User: The target is a TrmB N-terminal domain-containing transcription regulator from Halobacteria.

Target sequence: MKDISSHEQSVELLQQLGLKEYEAKCFVALSRLPKATAKDISDVSEVPRTRVYDAIRVLEAKGLVEIQHSNPQQYRAVKIDEAAATLREEFESRTEKLADSLASIDAVSLEEDEEEVAHEVWSLSGESAIRNRTKSLLDDADDEIVLVVGDESKLTEDLFDQLRAAQDRGTTVLVGTVSDDLRDRVVESMPDVEVFVSELEWLSELEDDPTDTVSISQLLLVDRSSILVSTT

Starting binder: SALEKAIKFLAKLAKKAGPNGAVLIPFKEKPSNSPESKKLKKLYAVLYNEFFSSSDGNKIIDFDFDDFEFFIQ

Modelled complex:
Amino acid sequence: MKDISSHEQSVELLQQLGLKEYEAKCFVALSRLPKATAKDISDVSEVPRTRVYDAIRVLEAKGLVEIQHSNPQQYRAVKIDEAAATLREEFESRTEKLADSLASIDAVSLEEDEEEVAHEVWSLSGESAIRNRTKSLLDDADDEIVLVVGDESKLTEDLFDQLRAAQDRGTTVLVGTVSDDLRDRVVESMPDVEVFVSELEWLSELEDDPTDTVSISQLLLVDRSSILVSTT
Amino acid sequence: SALEKAIKFLAKLAKKAGPNGAVLIPFKEKPSNSPESKKLKKLYAVLYNEFFSSSDGNKIIDFDFDDFEFFIQ
Repeated sequence: MKDISSHEQSVELLQQLGLKEYEAKCFVALSRLPKATAKDISDVSEVPRTRVYDAIRVLEAKGLVEIQHSNPQQYRAVKIDEAAATLREEFESRTEKLADSLASIDAVSLEEDEEEVAHEVWSLSGESAIRNRTKSLLDDADDEIVLVVGDESKLTEDLFDQLRAAQDRGTTVLVGTVSDDLRDRVVESMPDVEVFVSELEWLSELEDDPTDTVSISQLLLVDRSSILVSTT
Repeated sequence: SALEKAIKFLAKLAKKAGPNGAVLIPFKEKPSNSPESKKLKKLYAVLYNEFFSSSDGNKIIDFDFDDFEFFIQ
């Protein structure tokens, strides 16, 4: 049943977001009810009633549950969008504190091999990681950016904001696209950016081998010092 | 063309990184005598000439990309 898989996935995700098992189970149960007593939560979640009170107290302290002060007390999960926003903000705060903590740790200095490292090829996997690396490369650009886009999904407002910020710093920005449609999308968002349509028609059709699904989603050149190529 | 070969080379490298993969080449200006570094510098030079060449049409595209098949093998 899809509901059973979604239930188990929701509990696991909530635990990954910092809730203990019973807290996660109680929240999922509450999200399925318009409002509930502790008994109702225990019945739906199969969490023992004596443990429900402690779980609800934590959920309330995290801002995930509302209390109606009645006899018996009734509880209600905040709306799903509100709960997601609250959890996201908590983890954003934790990751900011982590970044500050890591930045204060002294780097380990390694001797030797500096000339060999300068030309190494590195790989990165994952859509979010690639997006964050792209952001870093664009933010750090001083002189020039060449970005060739092969996939409309890469033409986001965040990308355009980063490119505009680079132009504001005086960085030269050139955008290439694999089609007239993508060029029009770029010009619509950035009318003053230099844009061209790539005559590399095969860039979107790397089909020497039909079972080879490689397709370039972007090619990024920054400051004559970095080349990033990503696929879908 | 040489540019098409360069793009195919980069795509094959990115494919080795796996689905939704990317290849980063931190092409630095430090001196290096390795054959791989020389090939990467040629790659950037050809990409740079293609995208930043003079508007007066005096392009010099004299780099041979056959050397880049080394990274695919």

Advisor: All structures and binding effects here are computed predictions, not experimental findings.

User: What happens with leucine 10 to asparagine plus lysine 28 to methionine in the binder?

Advisor: Leu10, in the first helix, rests against target Val229, while loop residue Lys28 has no lasting contact. The variant underperforms the start in silico and cannot be placed reliably. Losing a hydrophobic contact may be responsible, though the swaps are not separated.

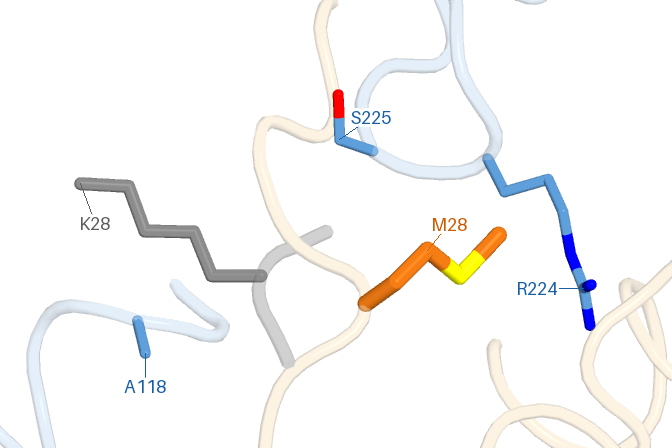
Lysine 28 to methionine, overlaid on the earlier pose near target Arg224 and Ser225, with the old side chain gray, the new orange and target residues blue. Dashes in these pictures mark polar contacts in a single prediction; the description keeps to bonds found in a majority of the models.

User: And lysine 15 to leucine with tyrosine 44 to glutamate?

Advisor: Lys15 forms a salt bridge with target Asp212 and touches Val214. Tyr44, in the second helix, lies against target Leu221, Arg224 and Ile227 and hydrogen-bonds to Arg224's backbone. The ranking hardly moves. Leu15 meets target Val214 and Thr231, while Glu44 only grazes Arg224, so the lost bonds appear dispensable.

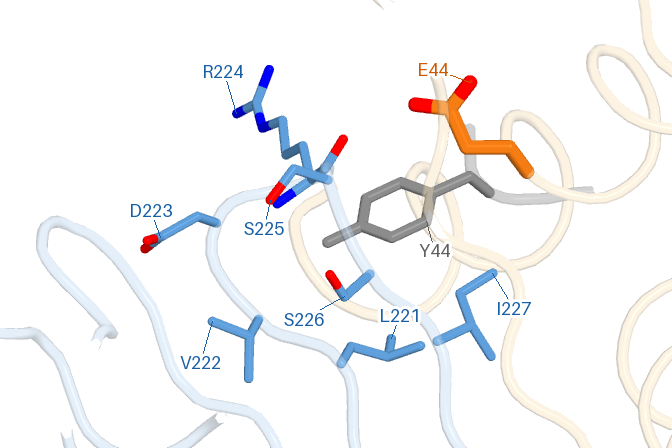
Tyrosine 44 to glutamate beside target Leu221, Arg224 and Ile227.

User: What about asparagine 20 to aspartate with glutamate 36 to proline?

Advisor: Loop residue Asn20 shares a backbone hydrogen bond with target Gly126, and Glu36 touches target His119. This pair ranks lower, with no dependable pose. Proline could disturb the second helix, or the new charge could be unwelcome.

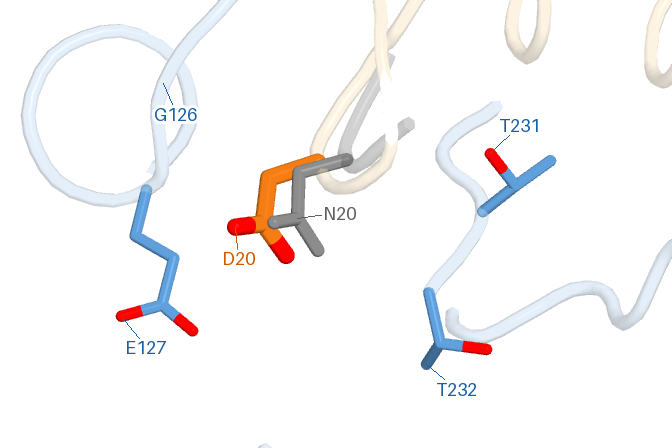
Asparagine 20 to aspartate near target Gly126 and Glu127.

User: Phenylalanine 51 to aspartate and phenylalanine 52 to valine?

Advisor: From the second helix, Phe51 covers target Val146, Val148, Phe196 and Leu219, and Phe52 contacts Glu144 and Val146. The variant comes out behind in the prediction, its placement uncertain. A charge facing that hydrophobic patch is a likely cost.

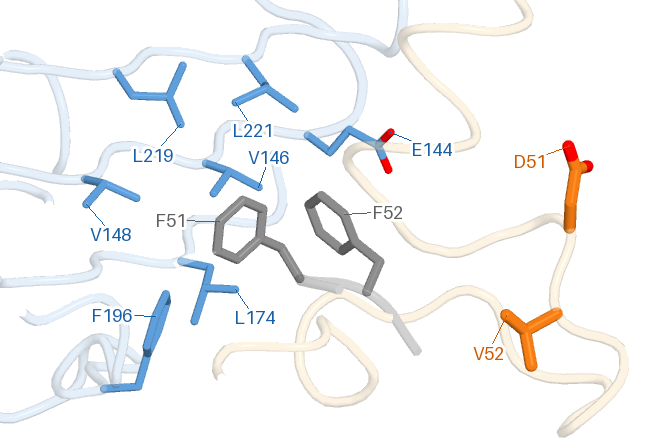
Phenylalanine 51 to aspartate and phenylalanine 52 to valine, overlaid on the earlier pose near target Val146 and Phe196.

User: How about leucine 40 to isoleucine with phenylalanine 51 to histidine?

Advisor: Leu40 leans on target His119, and Phe51 covers the hydrophobic patch. These swaps are expected to hurt, and no reliable complex emerges. Histidine may be too polar for the patch, though isoleucine, less suited to helices, could contribute.

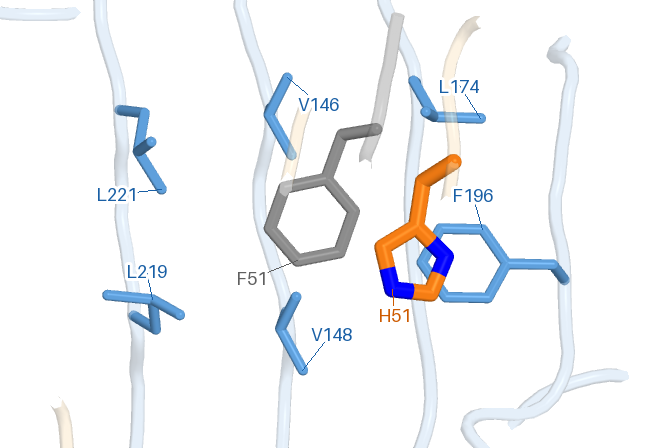
Phenylalanine 51 to histidine near target Val146, Val148 and Phe196.

User: Leucine 47 to arginine alone?

Advisor: Leu47, also in the second helix, sits against target Leu221. Arginine ranks lower and leaves the pose unresolved. A long, charged side chain probably fits poorly in this nonpolar spot.

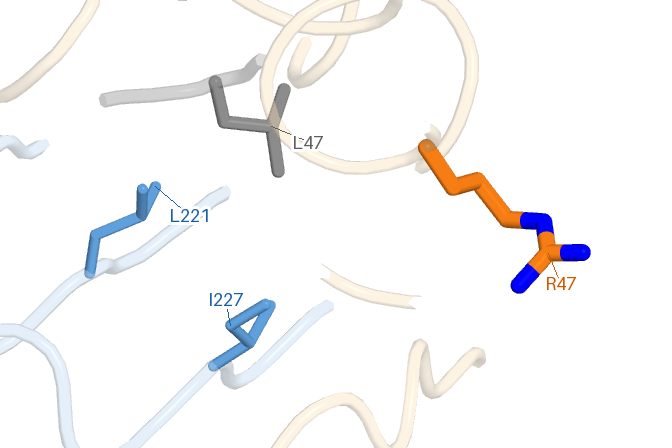
Leucine 47 to arginine, overlaid on the earlier pose by target Leu221 and Ile227.

User: What of lysine 15 to phenylalanine and valine 23 to isoleucine?

Advisor: Lys15 contacts target Asp212 and Val214, and Val23, in the binder's first strand, pairs backbones with target Val229. The prediction is about level. Phe15 keeps the Val214 contact, while Ile23 preserves the pairing and reaches target Ser123. Isoleucine, like valine, suits a strand.

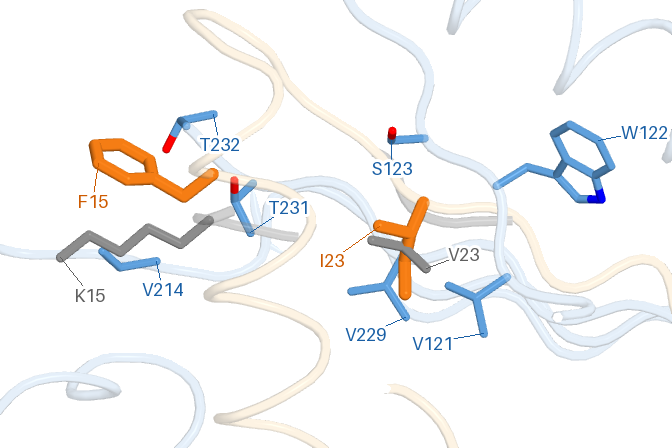
Valine 23 to isoleucine and lysine 15 to phenylalanine near target Ser123, Val214 and Val229.

User: Serine 37 to threonine with tyrosine 44 to histidine?

Advisor: Ser37 has no regular partner, and Tyr44 lies on target Leu221, Arg224 and Ile227. The variant performs much like the start in silico. Thr37 brushes target Val117. His44 touches target Ser225 and Ile227 and hydrogen-bonds to Ser225's backbone, perhaps replacing the tyrosine's bond.

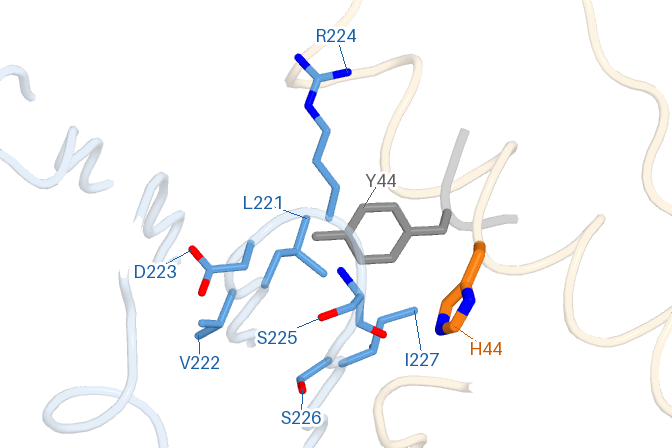
Tyrosine 44 to histidine near target Ser225 and Ile227.

User: And tyrosine 44 to serine?

Advisor: This removes the ring from that same target surface. The ranking is essentially unchanged, although Ser44 only skims target Ile227. With glutamate and histidine also tolerated, the tyrosine's contacts seem to matter little.

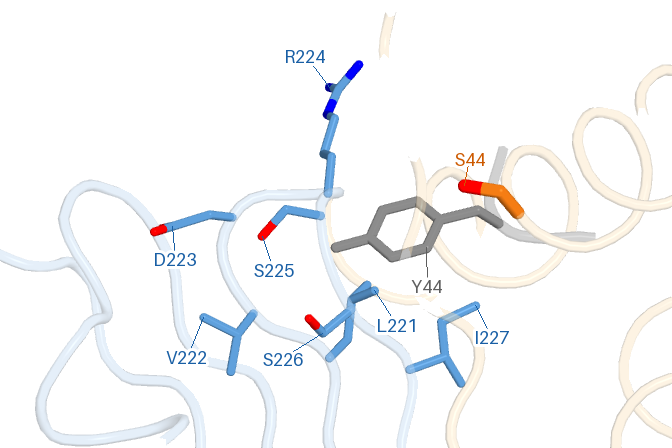
Tyrosine 44 to serine facing target Leu221 through Ile227.

User: What does asparagine 20 to glycine do?

Advisor: Asn20 bonds through its backbone to target Gly126. The swap is expected to make little difference. Gly20 has only faint contacts, including target Gly126 and Thr231, and binder Val23 now touches target Ser123. The asparagine side chain appears unnecessary.

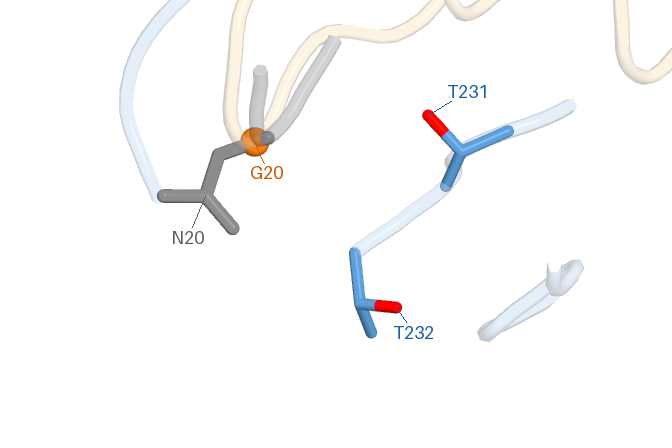
Asparagine 20 to glycine beside target Thr231 and Thr232.

User: Valine 23 to asparagine with leucine 40 to serine?

Advisor: Val23 pairs with target Val229, and Leu40 touches target His119. Together the swaps underperform in silico, without a trustworthy pose. Both replace hydrophobic side chains with polar ones, and asparagine favors strands less than valine, so either could be responsible.

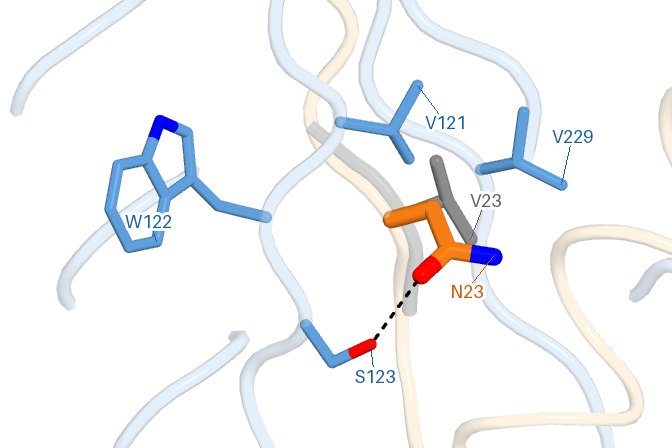
Valine 23 to asparagine near target Val121 and Val229.

User: Phenylalanine 52 to leucine?

Advisor: Phe52 rests on target Glu144 and Val146. Leucine comes out about even, so the start remains the best design so far. Leu52 meets target Leu174 instead, while binder Tyr48 picks up target Val146 and binder Val23 reaches Val121. A smaller hydrophobic residue apparently suffices.

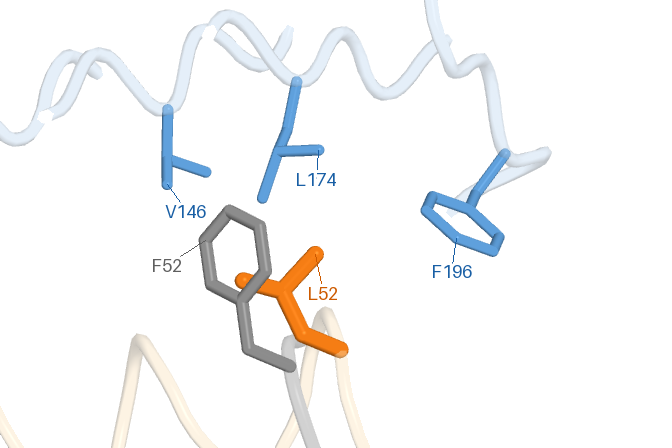
Phenylalanine 52 to leucine near target Val146 and Leu174, with the old binder overlaid on the new pose.

User: How does alanine 11 to lysine fare?

Advisor: Ala11, in the first helix, lightly touches target Val214, Ile216 and Thr231. Lysine ranks higher, and this becomes the best design so far. Lys11 brushes the target from Trp202 to Leu206. Binder Gly18 and Asn20 gain backbone hydrogen bonds to target Thr231, while binder Glu4 leaves target Trp202. Lysine's own contacts explain little, so the benefit may come from the binder settling differently.

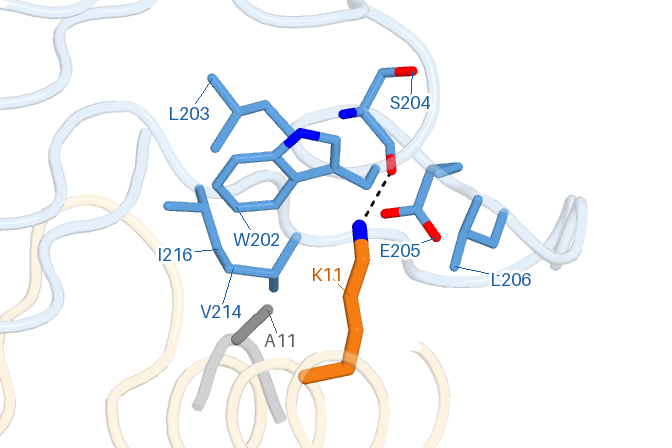
Alanine 11 to lysine near target Trp202 through Leu206.

User: With Lys11 kept, what about leucine 24 to tyrosine and isoleucine 25 to alanine?

Advisor: In the first strand, Leu24 pairs backbones with target Trp122 and contacts Arg133, Leu137 and Leu228. Ile25 pairs with target Ile227. The variant outperforms the best design so far in silico, and both swaps carry forward. The pairings survive, and Tyr24 adds packing against Trp122. Binder Leu10, Pro19 and Val23 gain contacts with target Ile216, Val214 and Val121, respectively. The ring may fill its site better, or alanine may let the strand settle, but neither is tested alone.

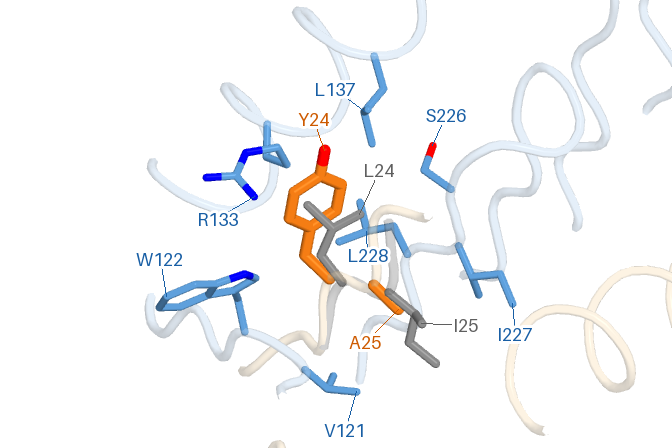
Leucine 24 to tyrosine and isoleucine 25 to alanine near target Trp122, Leu137 and Ile227.

User: Glutamate 36 to aspartate with phenylalanine 51 to aspartate?

Advisor: Glu36 now only grazes target Glu120 and Val121, while Phe51 covers its patch and target Trp202. The variant falls far behind in the prediction, with no credible placement. Every polar replacement of Phe51 has accompanied a decline, suggesting a need for hydrophobic bulk, although each came with another swap.

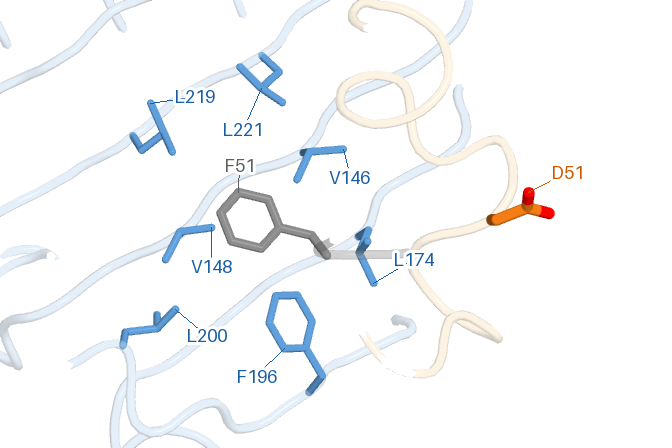
Phenylalanine 51 to aspartate, overlaid on the earlier pose near target Val146, Phe196 and Leu219.

User: And phenylalanine 27 to leucine with tyrosine 48 to arginine?

Advisor: Loop residue Phe27 pairs backbones with target Ser225 and touches both it and Ile227. Tyr48, in the second helix, contacts target Glu144 and Val146. The pair is expected to help, giving a new best design so far. Leu27 keeps the same contacts, and Arg48 forms a salt bridge with Glu144, despite the like charge of target Arg224 nearby. That bridge is a plausible reason, though leucine may share the credit.

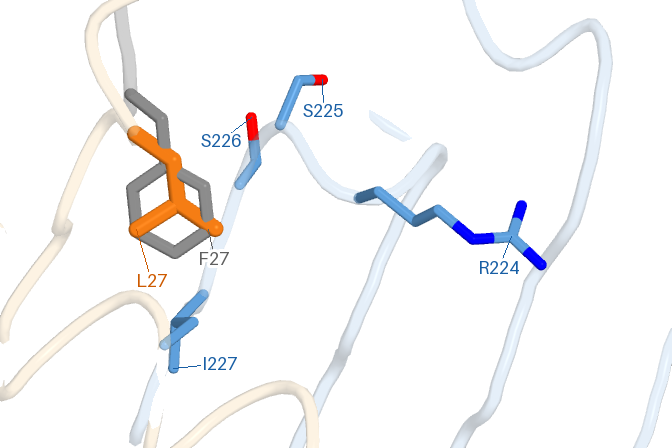
Phenylalanine 27 to leucine beside target Ser225 and Ile227.

User: What about asparagine 20 to glycine with proline 26 to lysine?

Advisor: Asn20's backbone now bonds to target Thr231, and Pro26 lies against target Trp122. The variant ranks about the same and is not kept. Gly20 retains the bond, which needs no side chain. Lys26 trades the packing for a backbone hydrogen bond with target Glu120, possibly an even exchange.

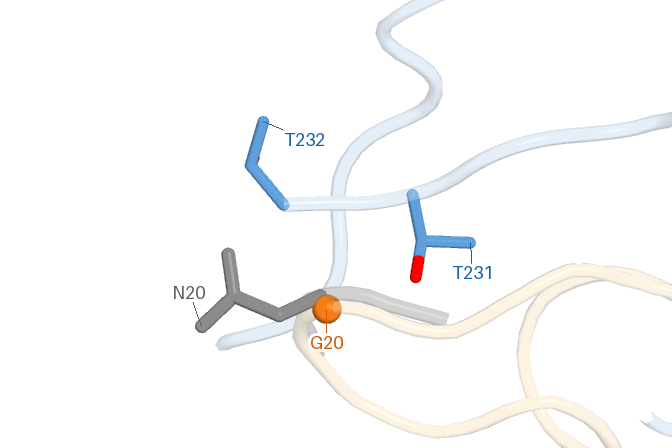
Asparagine 20 to glycine near target Thr231 and Thr232.

User: Lysine 11 to alanine with leucine 40 to valine?

Advisor: Lys11 now rests on target Leu203, and Leu40 on target Val121. This variant ranks far lower than the best design so far. Ala11 meets target Ile216, and Val40 just brushes target Ile227. Binder Leu10 loses target Ile216 and Leu219, and binder Ala14 loses Ile216, while binder Glu4, Lys8 and Lys15 gain contacts. The first helix seems to shift, consistent with lysine's earlier benefit, though valine may also hurt.

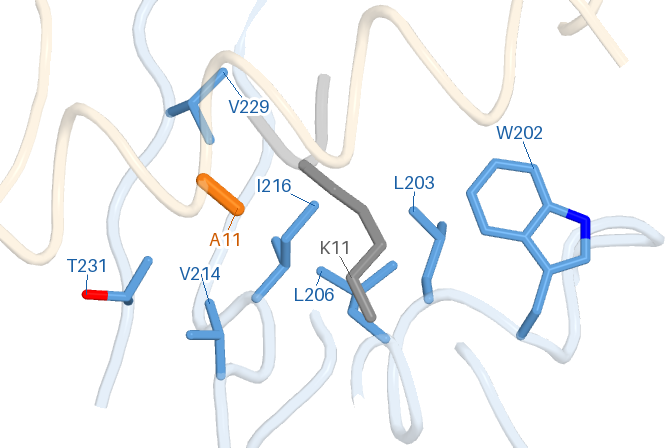
Lysine 11 to alanine near target Leu203 and Ile216.

User: Which design is best overall?

Advisor: It carries Lys11, Tyr24, Ala25, Leu27 and Arg48, and ranks far higher than the start, with a confidently predicted interface.

Its sequence: SALEKAIKFLKKLAKKAGPNGAVYAPLKEKPSNSPESKKLKKLYAVLRNEFFSSSDGNKIIDFDFDDFEFFIQ

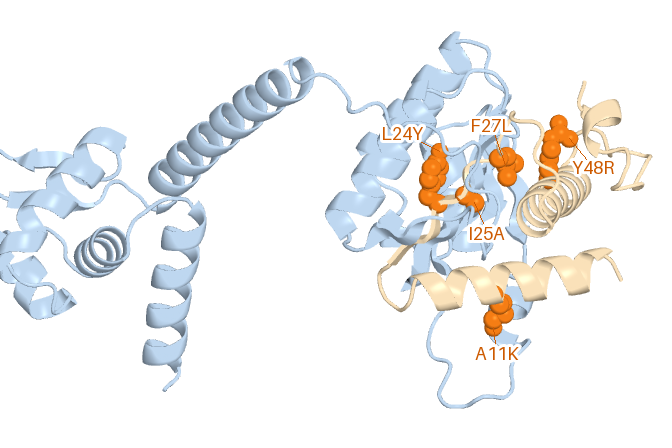
The whole final complex, with the target pale blue, the binder pale orange and changed side chains as orange spheres.

User: What does this target want from a binder?

Advisor: The predictions favor a strand, binder residues 21 to 27, pairing backbones with target Trp122 and Leu124 on one side and Ser225 through Thr231 on the other. Valine or isoleucine suits position 23, and Tyr24 with Ala25 does well.

In the first helix, they favor hydrophobic Leu10 against target Ile216, Leu219 and Val229, and lysine over alanine at 11, beside target Leu203. In the second, they favor Phe51 over the target's Val146, Val148 and Phe196 patch, phenylalanine or leucine at 52, and leucine at 40 and 47. Arg48 facing target Glu144 does well alongside Leu27. Positions 15 and 44 tolerate varied side chains, and 20 accepts glycine.

The predictions argue against arginine at 47 and, from paired swaps only, against polar residues at 10, 23 and 51, replacing Leu40, and combining Asp20 with Pro36.